A phenylalanine in a loop, flanked by a proline and a glutamate, marks the site on this target, an MBL fold metallo-hydrolase from Planctomycetota. Facing it is an 83-residue minibinder of three helices. Every structure and outcome here is computed rather than measured.

The target: MHADQTRQPANTDGGGPAPVVTCRGFALGPFETNCYVVGVEGSTACWIVDAGYEPGELIGAVREAGLTPAALILTHAHADHIAGVREVREAFPGTPVWMHEAEREWMKDPQLNLSANIGLAVTAPPPDATLGHGQELELEGTRWRVFHTPGHSPGGITLSCAEAGVALVGDSLFAGSIGRTDFVGSSHETLLASIRDHLYTLPDATVVLPGHGPQTTVGQEKRHNPFVRAD

The starting binder: SKEELKRVKRIKKKIKKFYKKLKKSGKITENEYRIYLDKALILAFEDGEQRLVSKNPTEEQLKAFLEEYEGYEKALEEAKKSQ

Modelled complex:
């Protein structure tokens, strides 16, 4: 036999359609922090990504849809992304919290998470596990990759699902903008490298789901973002 | 743009409403309300009238923001001690 042989892998679950990832965004609290419910059509498991102030609408939507959170994943630990962690955990007991190790202490430190400066100290329980660059996660048959995308904060992460063409980027990249880098623990140069090395290397059609403001695409931002262009 | 200006105005209103609610419920005083609202608006926006810090701030802008930020923190601490 010659080299033009083709192989088709065996399917244990049959040849049904590829899973359809859903991402529902909720602009929570006074800062309109985008927090997401990530699910797969036909399944009840989901992720919650970030938990802002006054998370009741998100909690209600998860309950109304009959979903069970498999994890609460934090893109970074600024106050407006973690203020609702306790409420989410109370609503869905046993849900593990996952985040990058570099910001573990920010969960209990209002000075680091910047809540002390705006009048209501925010604390949240520590993570049950930490996430690192290049780590793969699975949700109901969909494969996700974690990128460490620091610069806005030292432990910012991005969740990317190549099959669905979507990336949840926290406060690294926005439609027409980038995250601020004038906070303690931030770095403009680091943020630009994170975007160029890990976001702008995704396919152009990848939908970017940011921590604030409207969604965009990798291709749109590579061509038009006034703060960071592809090299 | 007109859409971005609408968004900024909406968020400013939400932030103000959030802090008014805290004041009305007794969780913060009138003095704390004024200080916290101002700091929250500064942290939320790049508008120069709101103590804007550019997405790509100069070293001078960053230094000024951090010094003012520390000044608000110290003033609040002193206000709490005098209550």
């Amino acid at each position: 036999m010659h080299a033009d042989q083709t192989r088709q892998p065996a399917n244990t679950d049959g040849g049904g359609p590829a899973p359809v990832v859903t991402c529902r965004g909720f602009a929570l609290g006074p800062f309109e922090t985008n927090c997401y419910v990530v699910g797969v059509e036909g399944s009840t498991a989901c992720w919650i990504v970030d938990a802002g102030y006054e998370p009741g609408e998100l909690i209600g939507a998860v309950r109304e849809a009959g979903l069970t959170p498999a994890a609460l994943i934090l893109t970074h630990a600024h106050a407006d992304h973690i203020a609702g962690v306790r409420e989410v955990r109370e609503a869905f007991p046993g849900t593990p919290v996952w985040m990058h190790e570099a910001e573990r202490e920010w969960m209990k430190d209002p000075q680091l998470n910047l809540s002390a400066n705006i009048g209501l100290a925010v604390t949240a329980p520590p993570p049950d596990a930490t996430l690192g660059h290049g780590q793969e996660l699975e949700l109901e048959g969909t494969r996700w990759r974690v990128f460490h995308t620091p610069g806005h904060s030292p432990g910012g992460i991005t969740l990317s699902c190549a099959e669905a063409g979507v990336a949840l980027v926290g406060d690294s990249l926005f439609a027409g903008s980038i995250g601020r880098t004038d906070f303690v623990g931030s770095s403009h140069e680091t943020l630009l490298a994170s975007i160029r090395d890990h976001l702008y290397t995704l396919p152009d059609a990848t939908v970017v789901l940011p921590g604030h403001g409207p969604q965009t695409t990798v291709g749109q931002e590579k061509r038009h973002n006034p703060f960071v262009r592809a090299d | 743009s007109k859409e971005e200006l609408k968004r900024v105005k909406r968020i400013k209103k939400k932030i103000k409403k959030f802090y008014k609610k805290l004041k009305k419920s007794g969780k913060i005083t009138e003095n704390e309300y004024r200080i916290y609202l101002d700091k929250a608006l500064i942290l939320a926006f790049e508008d120069g009238e709101q103590r804007l810090v550019s997405k790509n701030p100069t070293e001078e802008q960053l230094k000024a923001f951090l010094e003012e930020y520390e000044g608000y923190e110290k003033a609040l601490e002193e206000a709490k001690k005098s209550q």

That phenylalanine is the target's Phe31, and the binder's Ile15, Ala40 and Ala44 gather around it. Helix 1 also pairs positive side chains with the target's Glu32 and Glu54, while helix 2 reaches from its Ile118 to Arg180 and Phe227. Each round makes replacements in the current lead, initially this design.

Round 1 puts valine in place of Ile11 and glutamate in place of Tyr36, and the prediction is a poorer binder than the current lead. Ile11 rests against the target's Glu32, and Tyr36 against its Ile118 and Gly119. The variant has no reliable pose, but a charge beside a greasy isoleucine is a plausible liability.

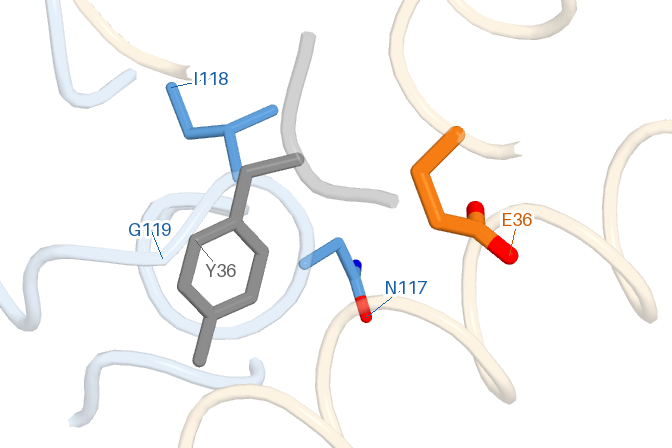
Glutamate in place of Tyr36, overlaid on the earlier pose near the target's Ile118 and Gly119, with the old side chain gray, the new one orange and target residues blue. Throughout, dashed lines are the polar contacts of just the one model drawn; the text counts only contacts that most of the models share.

Round 2 tries glutamate in place of Tyr19 and lysine in place of Glu46; predicted affinity falls. Tyr19 leans on the target's Ile118 and hydrogen-bonds to its backbone, whereas Glu46 has no regular partner. Losing the tyrosine may be the cost, though the variant's placement is uncertain.

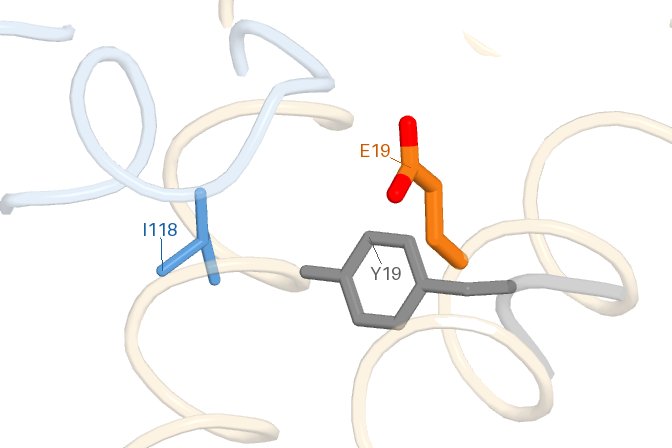
Glutamate in place of Tyr19, overlaid on the earlier pose beside the target's Ile118.

In round 3, lysine in place of Arg10 and leucine in place of Phe18 are expected to make a worse binder. Arg10 forms a salt bridge with the target's Glu32, and Phe18 lies against its Pro30 and Tyr53. No dependable pose emerges. Since lysine keeps the charge, suspicion falls more on the missing ring.

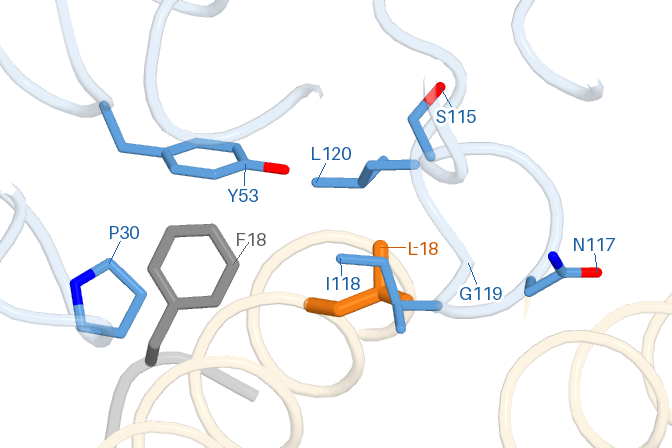
Leucine in place of Phe18, overlaid on the earlier pose near the target's Pro30, Tyr53 and Leu120.

Round 4 sets leucine in place of Phe18, lysine in place of Asn56 and leucine in place of Tyr69 against the current lead, and modelled binding is inferior. Asn56 only grazes the target's Phe227, and Tyr69 its Leu114 and Asn117. The complex is unresolved, but Phe18 appears to have the most to lose.

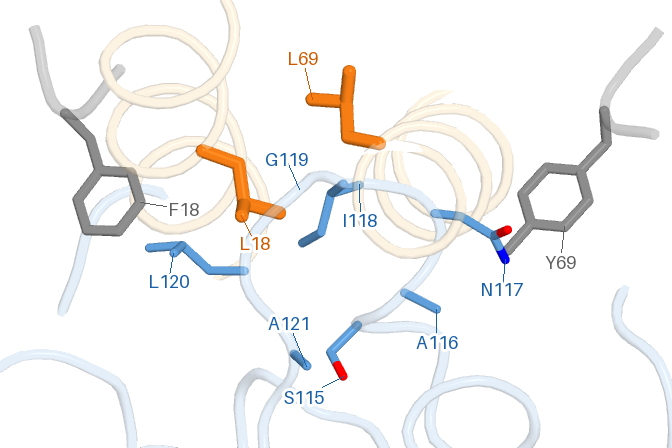
Leucines in place of Phe18 and Tyr69, overlaid on the earlier pose along the target's Ser115 to Ala121.

Round 5 brings lysine in place of Phe18, serine in place of Lys39 and glutamate in place of Leu62: likely a poorer binder, by prediction. The ring facing the target's Pro30 is gone, as is the lysine resting on its Asn117, while Leu62 has no lasting target contact. With three replacements and no trustworthy pose, the blame cannot be divided.

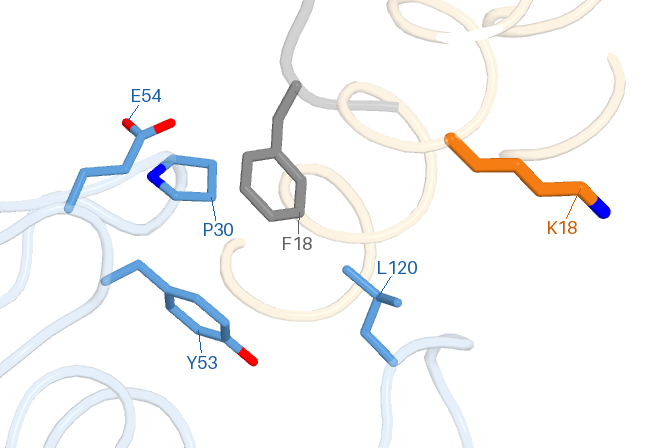
Lysine in place of Phe18, overlaid on the earlier pose near the target's Pro30, Tyr53 and Glu54.

Round 6 has lysine in place of Tyr36, phenylalanine in place of Leu43 and tyrosine in place of Lys55; computed affinity decreases. Tyr36 and Leu43 both meet the target's Ile118, Leu43 also meets its Phe183 and Arg180, and Lys55 lies along its Phe227. Added charge or bulk may fit these surfaces badly, although the variant cannot be placed with confidence.

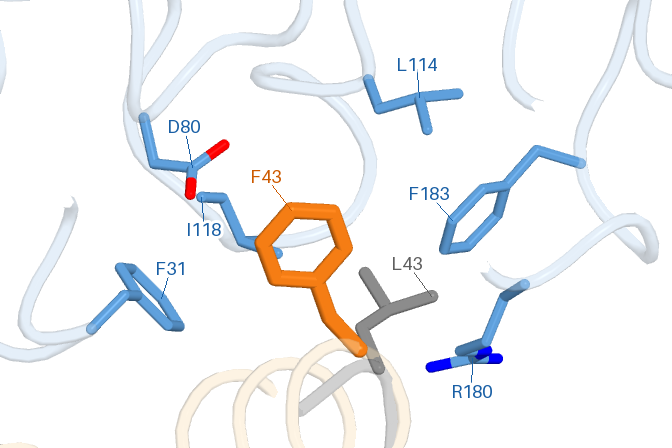
Phenylalanine in place of Leu43, among the target's Phe31, Ile118, Arg180 and Phe183.

In round 7, methionine in place of Ser1 leaves predicted binding about the same. The pose shifts, but neither residue holds on to the target from this end of the chain. The replacement is not kept.

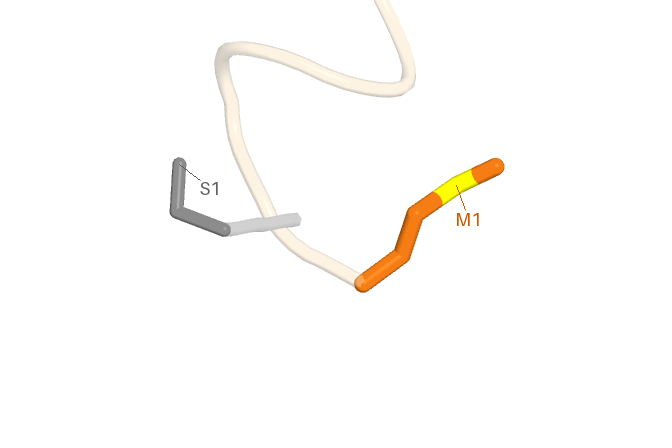
Methionine in place of Ser1, with the old binder overlaid on the new pose.

Round 8 compares glutamine in place of Glu46 and tyrosine in place of Phe65 with the current lead, and modelled binding is hard to tell apart. Position 46 stays unengaged. As the pose moves, position 65 leaves the target's Asp182 and the binder's Arg7 finds the target's Gly213, perhaps an even trade. The starting design stays.

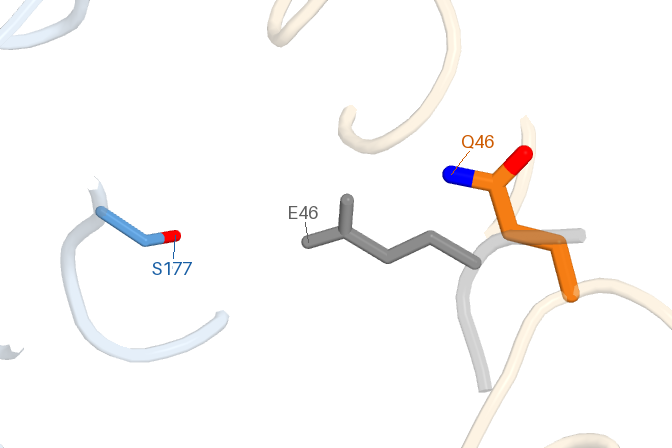
Glutamine in place of Glu46, near the target's Ser177.

Round 9 puts histidine in place of Arg10, lysine in place of Phe18 and asparagine in place of Lys39, and a poorer binder is predicted. There is no firm pose to inspect. Mostly neutral histidine is probably a weak partner for the target's Glu32, and the side chains that met its Pro30, Tyr53 and Asn117 change too.

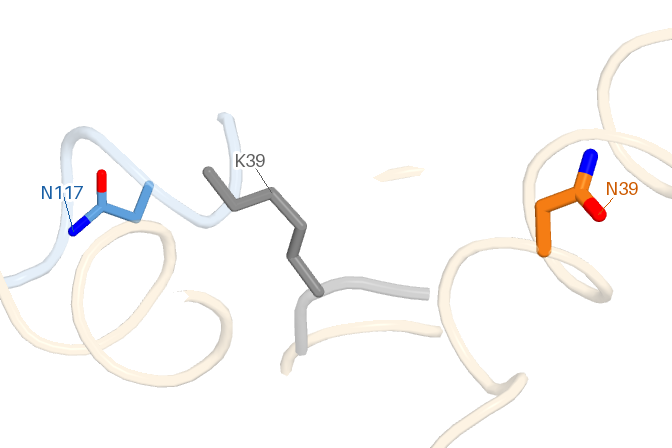
Asparagine in place of Lys39, overlaid on the earlier pose beside the target's Asn117.

Round 10 tries phenylalanine in place of Tyr36 and glycine in place of Leu66; predicted affinity rises sharply. Phe36 keeps a ring on the target's Ile118 and Gly119, while Gly66 gives up a faint touch on its Asp182. The binder resettles: Glu46 gains a salt bridge to the target's Arg180, Arg10 presses against Glu32, and Leu43 reaches Phe31. In exchange, Tyr19 and Ala40 stop packing against the target's Ile118 and Phe31, respectively, and Ile42 loses its backbone hydrogen bond to Arg180. The new seating may explain the gain, but neither replacement can claim it alone. Both carry forward.

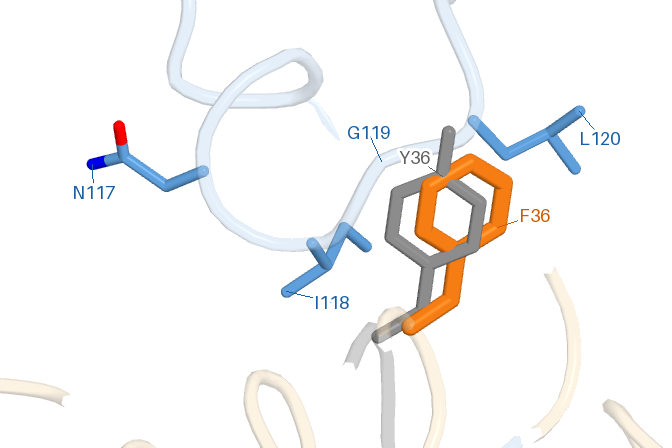
Phenylalanine in place of Tyr36, beside the target's Ile118 and Gly119.

In round 11, methionine in place of Arg10 and histidine in place of Phe36 are expected to make a far worse binder. Methionine cannot form the salt bridge to the target's Glu32, and histidine offers its Ile118 a smaller, more polar ring. Either could be why no convincing pose remains.

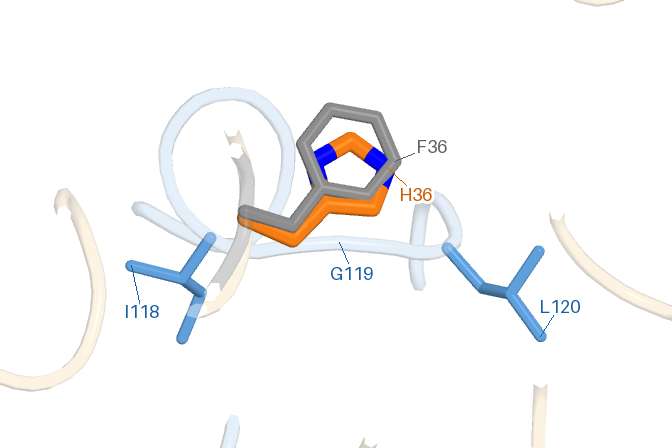
Histidine in place of Phe36, near the target's Ile118, Gly119 and Leu120.

Round 12 sets leucine in place of Ala79 against the current lead, and computed binding is essentially indistinguishable. Neither side chain engages the target from this spot on helix 3. Leu43 slips off the target's Phe31 at no evident cost, and Ala79 stays.

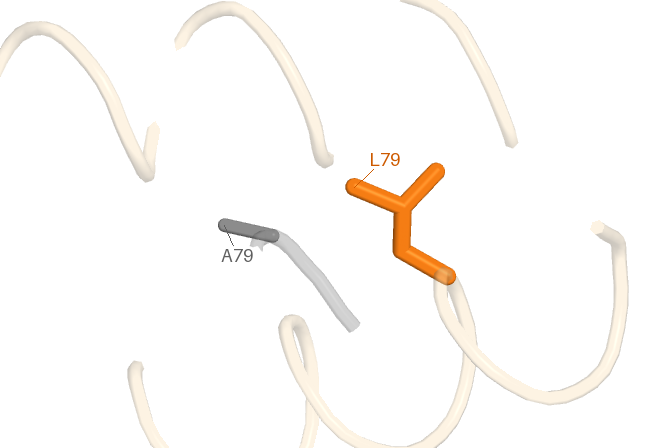
Leucine in place of Ala79, with the old binder overlaid on the new pose.

Round 13 brings methionine in place of Ser1, tyrosine in place of Phe36 and leucine in place of Asp38, and the prediction is a far better binder. The restored tyrosine covers the same target residues, Ile118 and Gly119, and positions 1 and 38 make no consistent contact before or after. Yet along helix 2, Ala40 regains the target's Phe31 as Leu43 leaves it, Glu46 lies against Arg180, and Val53 meets Phe227.

Leucine favors a helix more than aspartate does, so it may steady this segment. That would fit methionine's lack of effect in round 7, but Leu38 is not tested alone. The variant becomes the current lead.

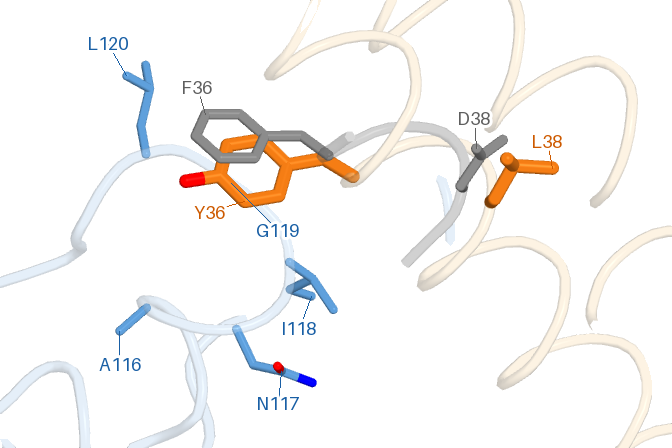
Tyrosine in place of Phe36 and leucine in place of Asp38, with the target's Ala116 to Leu120.

Round 14 has leucine in place of Phe18, glycine in place of Lys39 and leucine in place of Gln50; modelled affinity drops steeply. Position 18 trades the target's Pro30 and Tyr53 for Leu120, while position 39 only brushes the target either way. Gln50 hydrogen-bonds to the target's Ser177 and the backbone of Ile178 and rests on Phe227, and leucine keeps none of this.

The shifted pose adds contacts through Ala40, Ile42 and Ala44, but breaks the salt bridges from Lys21 and Glu46 to the target's Glu54 and Arg180, and takes Arg51 off its Phe174. Both the lost ring and the lost polar links probably matter.

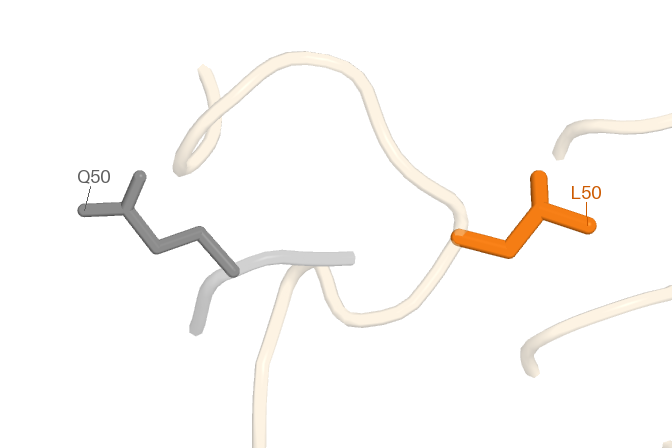
Leucine in place of Gln50, with the old binder overlaid on the new pose.

In round 15, leucine in place of Tyr69 makes for a better predicted binder. Neither residue has a stable target contact, so the effect seems indirect, and the contacts do not show how it arises. Leu43 gains a backbone hydrogen bond to the target's Arg180 and Val53 reaches its Pro226, although Glu46 comes near the like charge of its Asp182. The replacement is kept. It also appeared in round 4, a reminder that a losing combination does not condemn each member.

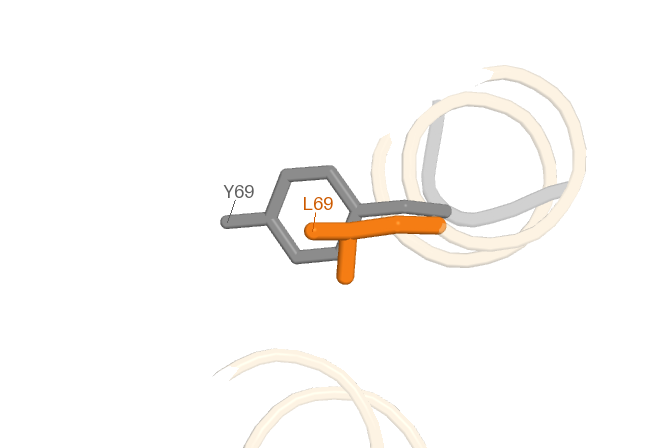
Leucine in place of Tyr69 on the binder.

The best design overall is this one, predicted to bind far better than the start, with a confidently modelled interface. It differs from the start at Met1, Leu38, Gly66 and Leu69, none of which steadily touches the target.

The final binder: MKEELKRVKRIKKKIKKFYKKLKKSGKITENEYRIYLLKALILAFEDGEQRLVSKNPTEEQLKAFGEELEGYEKALEEAKKSQ

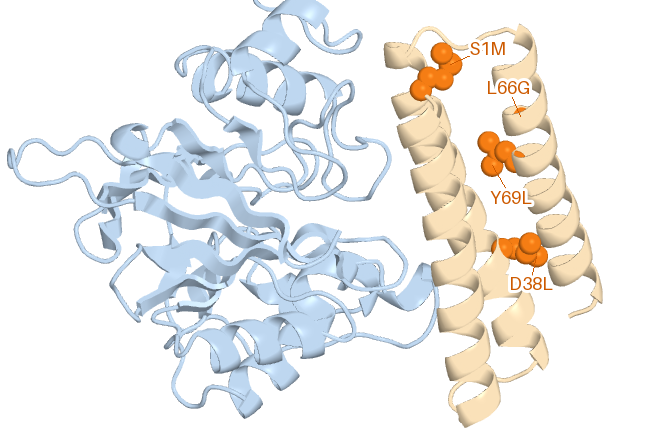
The final complex, with the target pale blue, the binder pale orange and side chains that differ from the start as orange spheres.

On helix 1, the predictions favor an aromatic ring at position 18 against the target's Pro30 and Tyr53, nonpolar side chains at 11 and 15 around its Phe31, and positive charges at 10, 14 and 21 for its Glu32 and Glu54. The target's Ile118 is well served by tyrosine at 19 and tyrosine or phenylalanine at 36.

On helix 2, they favor a design with Leu43 on the target's Phe183, an acid at 46 for its Arg180, and a hydrogen-bonding side chain at 50 for its Ser177 and Ile178. The binder's Arg51, Val53 and Ser54 extend that surface over the target's Phe174, His212, Pro226 and Phe227. Off the interface, they favor leucine at 69 and, less separably, leucine at 38 and glycine at 66.

They disfavor variants that strip the ring from 18 or 19, put a charge or histidine at 36, replace Arg10, or make 50 greasy, though each of those warnings rests on replacements made in combination.